# Nanobody design against the Micromonospora krabiensis flavin reductase

Target sequence: MVGPVPHTAQRPIWLCRECQEPWPCEPARLELQMQFRNGKASLAAYMAGYLTDAIGDMIKLLPDPNPAPDSQALFDRFIAWTNPSLHPDGGDR

Starting nanobody, numbered sequentially rather than by an antibody scheme: QVQLVESGGGVVQAGGSLRLSCAASGSTSSIVRMAWYRQAPGNVRRLVAAIIVKDGSINYEDSVRGRFTISRDNAENTVSLQMNSLKPEDTAIYYCNVVYFDASTRGFAPSWGQGTQVTVSS

All structures and binding outcomes here were computed by a predictive model, and none was measured experimentally.

## 1. R33->K/P110->R

The edits R33->K in CDR1 and P110->R in CDR3 were expected to hurt binding severely. Originally, R33 hydrogen-bonded to target Q10 and lay against I13, while P110 rested on target L15. The candidate could not be placed reliably on the target, so its contacts were unknown. A charged residue may have suited the leucine poorly, but either edit could have been responsible. The starting design remained the parent sequence.

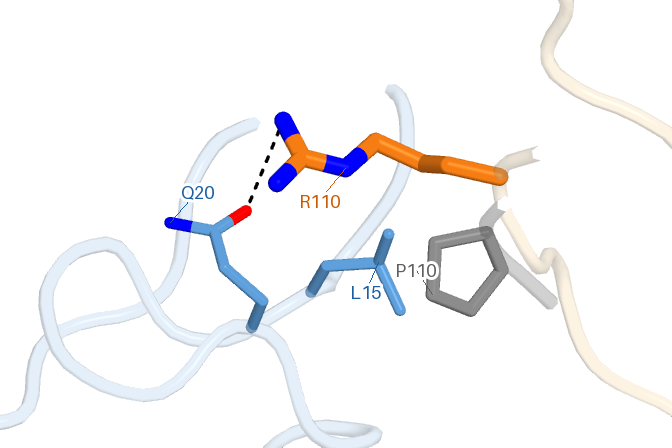
P110->R near target L15 and Q20, with the old side chain gray, the new one orange and target residues blue. Throughout, dashed lines are the polar contacts of just the one model drawn; the text goes by what most predictions agree on, which may be fewer bonds.

## 2. R33->F/R106->S

With R33->F and the CDR3 edit R106->S, predicted binding was essentially unchanged. F33 kept contact with target I13 but could not hydrogen-bond to Q10. S106 exchanged the arginine's bond to the target A68 backbone for one to the D70 backbone, and also reached L74. Neither arginine appeared indispensable, and the parent sequence was kept.

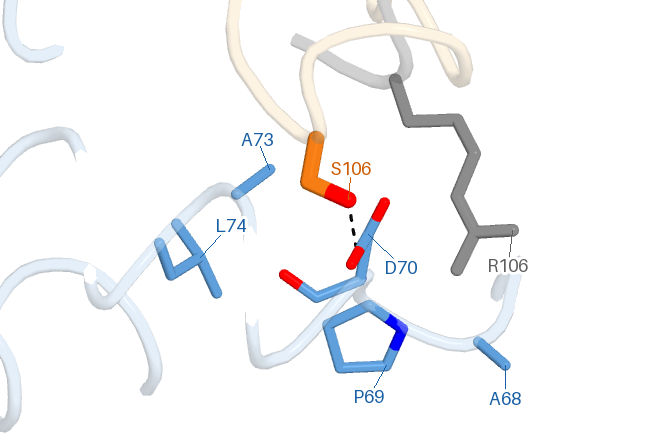
R106->S beside target A68, D70 and L74.

## 3. F101->Y/G107->D

Two CDR3 edits, F101->Y/G107->D, came out ahead in the prediction. Y101 retained the phenylalanine's contacts with target L62 and P67, added N66, and hydrogen-bonded to the P67 and A68 backbone. Where glycine had made no lasting contact, D107 formed a salt bridge with target R77. Elsewhere, binder V32 met target P63, and framework R45 and R46 engaged target Q20 and E18, respectively. Either edit could have supplied the gain, and both entered the parent sequence.

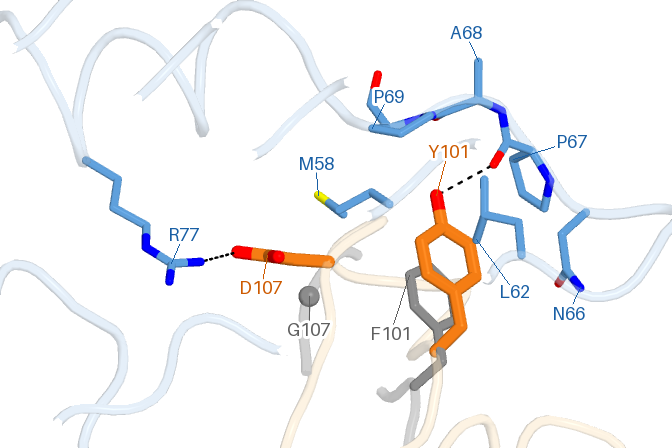
F101->Y/G107->D with target L62, N66, P67, A68 and R77.

## 4. Y101->S/R106->K

The modelled interaction got weaker with Y101->S/R106->K. Serine only grazed target L62, probably being too small to cover the surface the ring had occupied. In the parent sequence, R106 ran along the target's P67 to D70 loop and bonded to its backbone, whereas K106 merely touched D70. The salt bridge from binder R46 to target E18 also disappeared. Neither edit was kept.

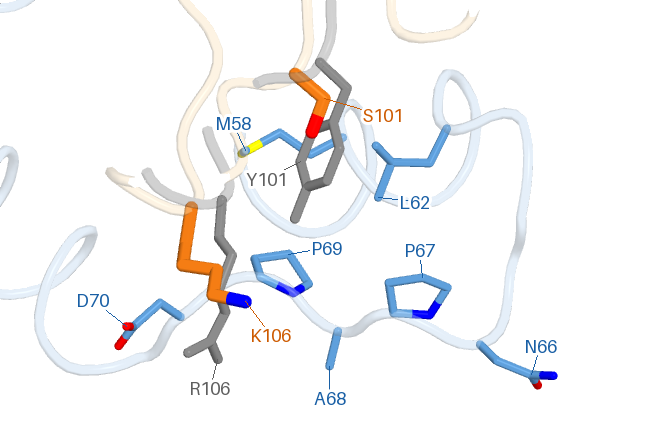
Y101->S/R106->K beside target L62 and the loop from N66 to D70.

## 5. V32->L/F108->N

The pair V32->L (CDR1) and F108->N (CDR3) was predicted to diminish binding sharply. F108 had sat against the nonpolar target residues I13, M58 and L61, but the smaller, polar asparagine only brushed I13 and M58. L32 kept target L61 and traded P63 for L62, while binder Y101 lost its bonds to the target backbone. Lost hydrophobic contact at 108 was a plausible cause, though not an isolated one. The candidate was dropped.

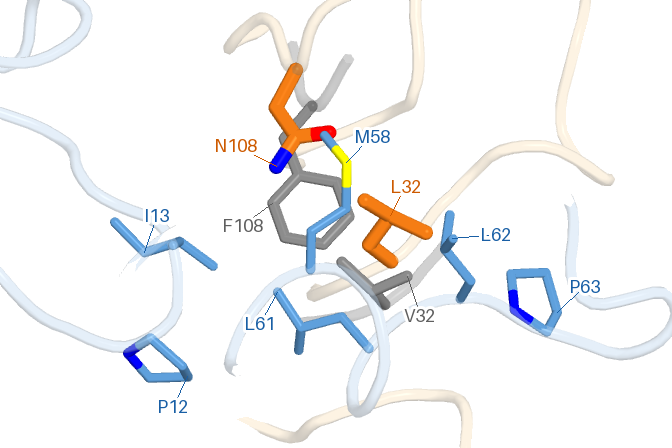
V32->L/F108->N among target I13, M58, L61, L62 and P63.

## 6. Y101->V/D107->E

The candidate carrying Y101->V/D107->E was less likely to bind, by the model. E107 preserved the salt bridge with target R77, but V101 hardly reached target L62 and gave up the tyrosine's loop contacts. This pointed to the missing ring as the likelier cost, although the longer acid may have contributed. The parent sequence stood.

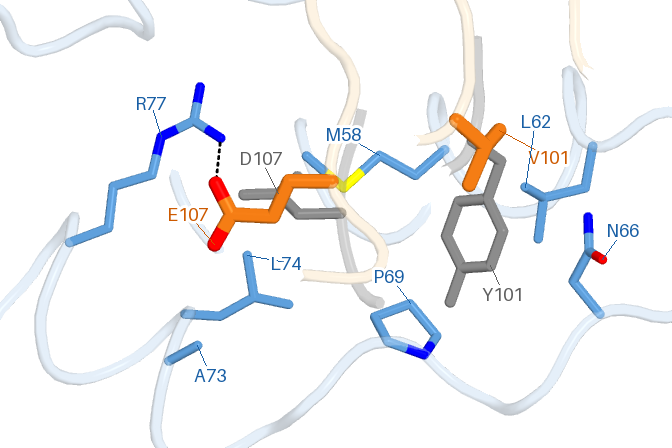
Y101->V/D107->E near target L62, N66 and R77.

## 7. S30->R/F108->Y

Combining S30->R in CDR1 with F108->Y put the candidate far behind in the prediction. Position 30 stayed peripheral, skimming target N66 instead of P63. Y108 held target M58 but exchanged I13 and L61 for L62, and binder R33 lost its bond to target Q10. The added hydroxyl may have fitted this nonpolar patch poorly. Both edits were discarded.

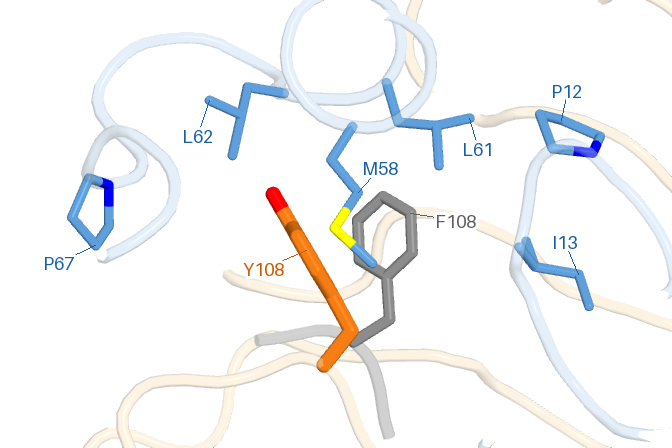
F108->Y against target I13, M58, L61 and L62.

## 8. Y101->F/F108->M

Modelled binding stayed about level with Y101->F/F108->M. F101 lacked the tyrosine's hydrogen bonds but lay against target L62, P67 and P69. M108 covered target M58, L61 and L62, giving up I13. The result suggested that the ring at 101 mattered more than its hydroxyl, and that a long, flexible hydrophobic residue could serve at 108. The parent sequence was retained.

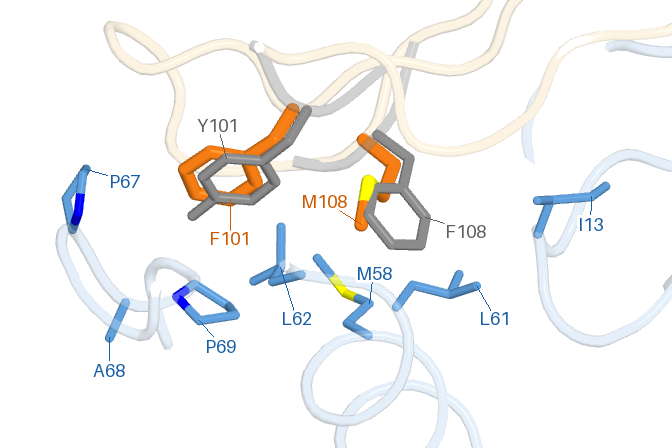
Y101->F/F108->M with target M58, L61, L62, P67 and P69.

## 9. Y101->L/R106->D

A much weaker modelled interaction followed Y101->L/R106->D. Leucine kept target L62 but not the N66 to A68 stretch. D106 gave up the arginine's backbone bonds and placed a negative charge close to target D70. Repulsion and reduced loop coverage probably both contributed, and the candidate was set aside.

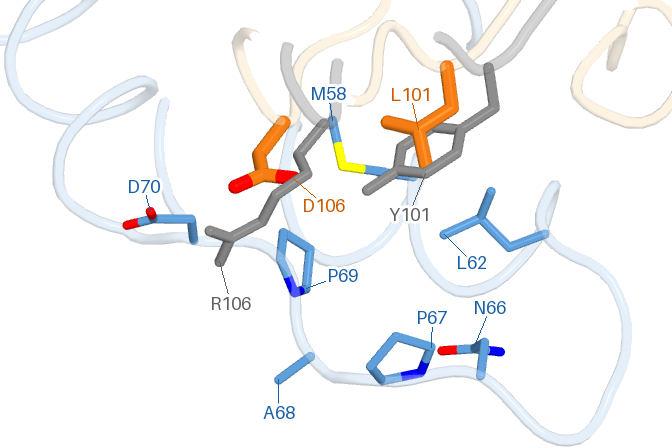
Y101->L/R106->D near target L62, P67 and D70.

## 10. R33->M/D107->G

The edits R33->M/D107->G made binding far less likely, by the model. M33 still touched target I13 but lost the bond to Q10, as did framework Y37. G107 could not pair with target R77. Because candidate 2 had tolerated losing the Q10 bond at position 33, the missing salt bridge was the stronger suspect. Neither edit was carried forward.

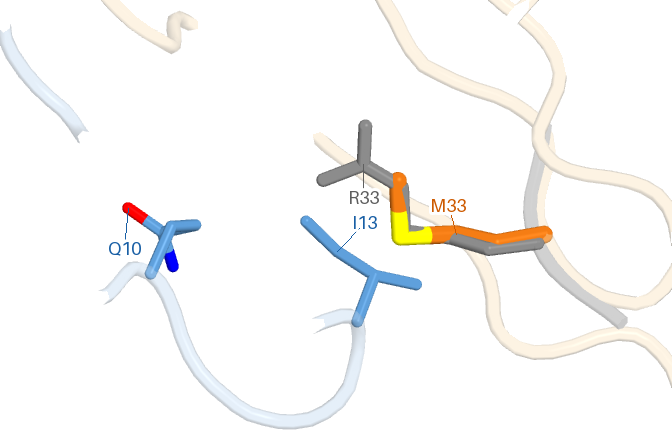
R33->M beside target Q10 and I13.

## 11. R106->K/D107->R

In the prediction, R106->K/D107->R came out behind. K106 formed a salt bridge with target D70 but lacked the arginine's backbone bonds. R107 touched target P22 and brought a positive charge near R77, turning an attraction into a likely repulsion. The nanobody shifted on the target, and framework R45 and R46 lost their links to target Q20 and E18. The parent sequence was unchanged.

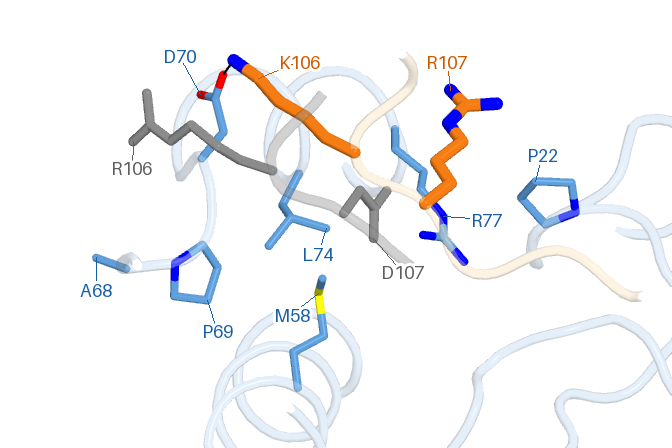
R106->K/D107->R with target P22, D70 and R77.

## 12. K54->V/R106->D

Pairing K54->V in CDR2 with R106->D was expected to hurt binding greatly. K54 had hydrogen-bonded to the backbone of target K60 and L62, which a valine side chain cannot do, and only the L61 contact survived. D106 made marginal contact with target D70, and the binding orientation moved. An acid at 106 again appeared unsuitable, though the lysine's loss may have mattered as much. The candidate was not adopted.

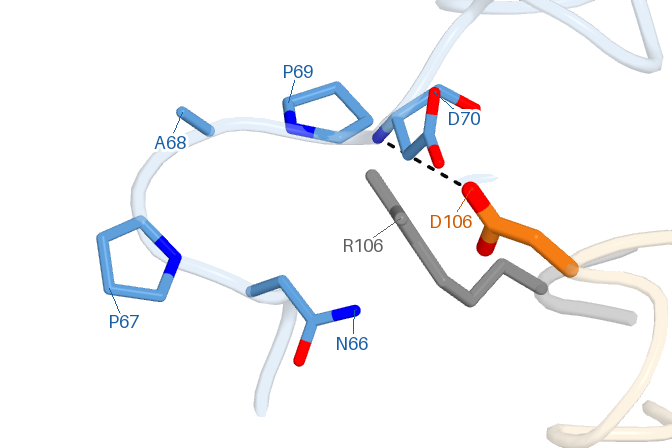
R106->D beside the target loop from N66 to D70.

## 13. R33->H/Y101->F

The candidate with R33->H/Y101->F was more likely to bind, by the model. H33 kept target I13 without bonding to Q10. F101 gave up the backbone hydrogen bonds and spread across the nonpolar target residues M58, L62, P67 and P69. Binder F108 gained target L62, and framework R45 engaged target Q20 more closely, although Y37 lost Q10 and I52 lost P12. Improved hydrophobic fit may have outweighed these losses, but neither edit was tested alone. This became the parent sequence.

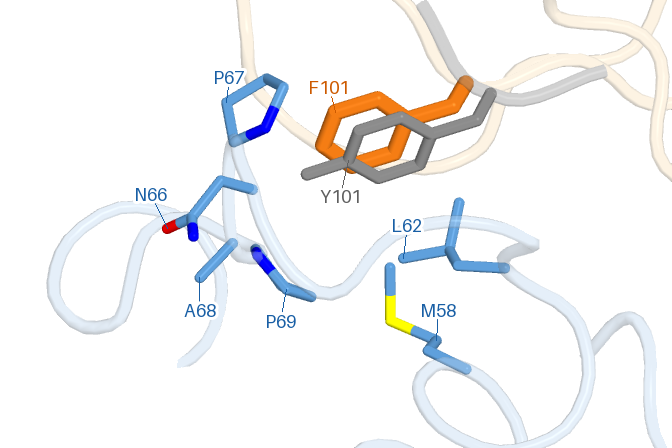
Y101->F against target M58, L62, P67 and P69.

## 14. N97->D/F108->Y

Predicted binding was greatly diminished by the CDR3 edits N97->D/F108->Y. N97 had only skimmed target L15, and D97 had no persistent contact. Y108 kept target M58 and L61, lost L62 and gained a hydrogen bond to the M58 backbone. These modest changes did not explain so large a drop, although tyrosine at 108 had also accompanied one in candidate 7. The edits were dropped.

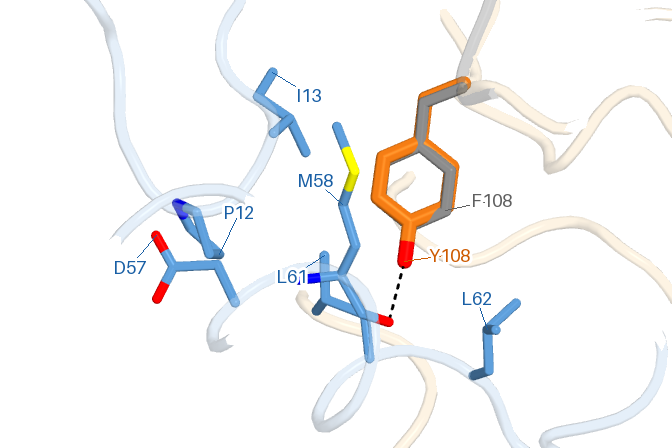
F108->Y near target M58, L61 and L62.

## 15. M34->S/R106->G

The modelled interaction got stronger with M34->S (CDR1) and R106->G. Position 34 made no sustained target contact before or after. G106 shed the arginine's contacts with target A68 and P69 and its salt bridge with D70, keeping only the backbone-to-backbone hydrogen bond to D70. Meanwhile, binder K54 gained contact with target L62 and a salt bridge with D64. Glycine may have let CDR3 settle more favorably, though an indirect effect of S34 was also possible. Both edits joined the parent sequence.

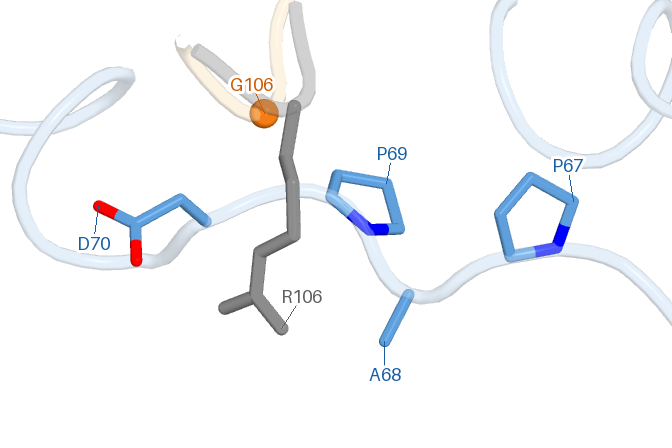
R106->G beside target A68, P69 and D70.

## 16. G106->Q/F108->L

The edits G106->Q/F108->L were expected to hurt binding. Q106 touched target D70 but lost the backbone hydrogen bond. L108 reached only target M58, whereas phenylalanine had also covered L61 and L62, and binder F101 lost target P69. Hydrophobicity without sufficient reach seemed inadequate at 108, although the lost bond could also have counted. The parent sequence was kept.

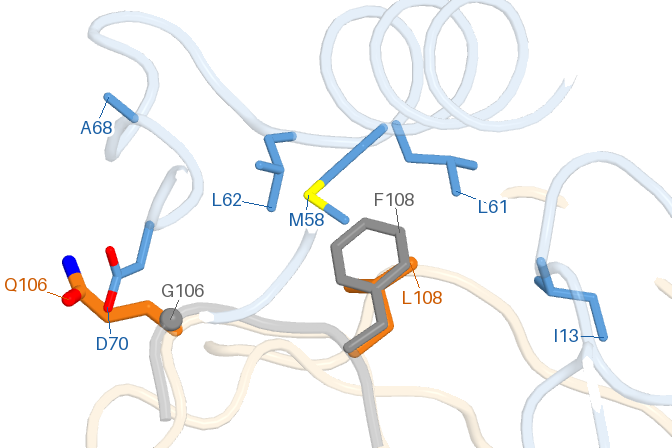
G106->Q/F108->L with target M58, L61, L62 and D70.

## 17. A103->P/G106->R

With the CDR3 edits A103->P/G106->R, the modelled interaction weakened. Neither residue at 103 held a target contact. R106 kept the backbone bond to target D70 and regained A68 and P69, yet the salt bridge from binder K54 to target D64 vanished. That bridge had appeared when this arginine was removed, suggesting a trade-off, although proline could also have constrained the loop. Neither edit was retained.

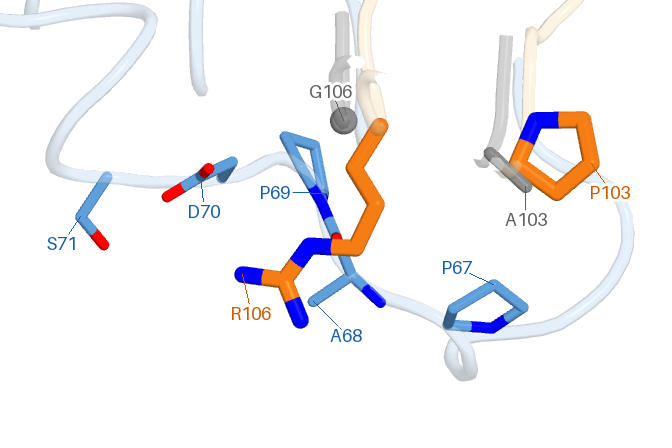
A103->P/G106->R beside the target loop from P67 to S71.

## Final design and the target's preferences

Candidate 15 was the best overall, with a confidently modelled interface and far stronger predicted binding than the start. It carried R33->H/M34->S/R106->G/G107->D, position 101 having returned to phenylalanine.

Final sequence: QVQLVESGGGVVQAGGSLRLSCAASGSTSSIVHSAWYRQAPGNVRRLVAAIIVKDGSINYEDSVRGRFTISRDNAENTVSLQMNSLKPEDTAIYYCNVVYFDASTGDFAPSWGQGTQVTVSS

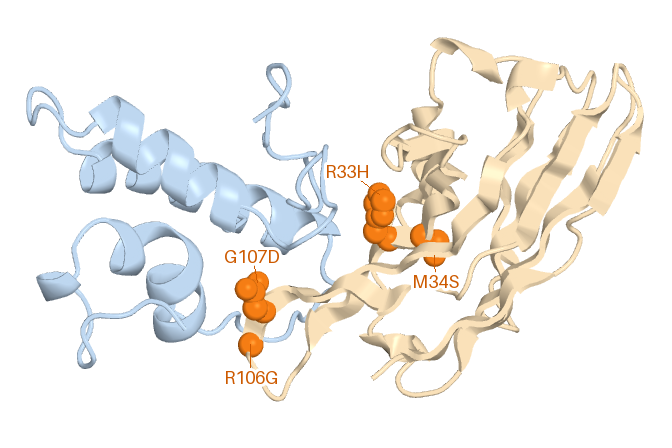
The final complex, with the target pale blue, the nanobody pale orange and side chains that differ from the start as orange spheres.

Because the edits came in pairs, preferences at single positions remained inferences. The predictions favored hydrophobic coverage of target M58, L61, L62, P67 and P69, using an aromatic ring at binder 101 and phenylalanine at 108, where methionine appeared tolerable. Around this core, they favored aspartate at 107 facing target R77, lysine at 54 reaching the target K60 and L62 backbone and D64, and glycine at 106 bonding to the target D70 backbone. Histidine at 33 sufficed against target I13, with no need for a bond to Q10. Binder V99 and P110 covered target L15, while framework Y37, R45, R46 and W112 engaged target Q20 or E18, but these positions were seldom or never varied.

The predictions disfavored serine, valine or leucine at 101, asparagine, tyrosine or leucine at 108, an acid at 106 beside target D70, and removal or reversal of the negative charge at 107.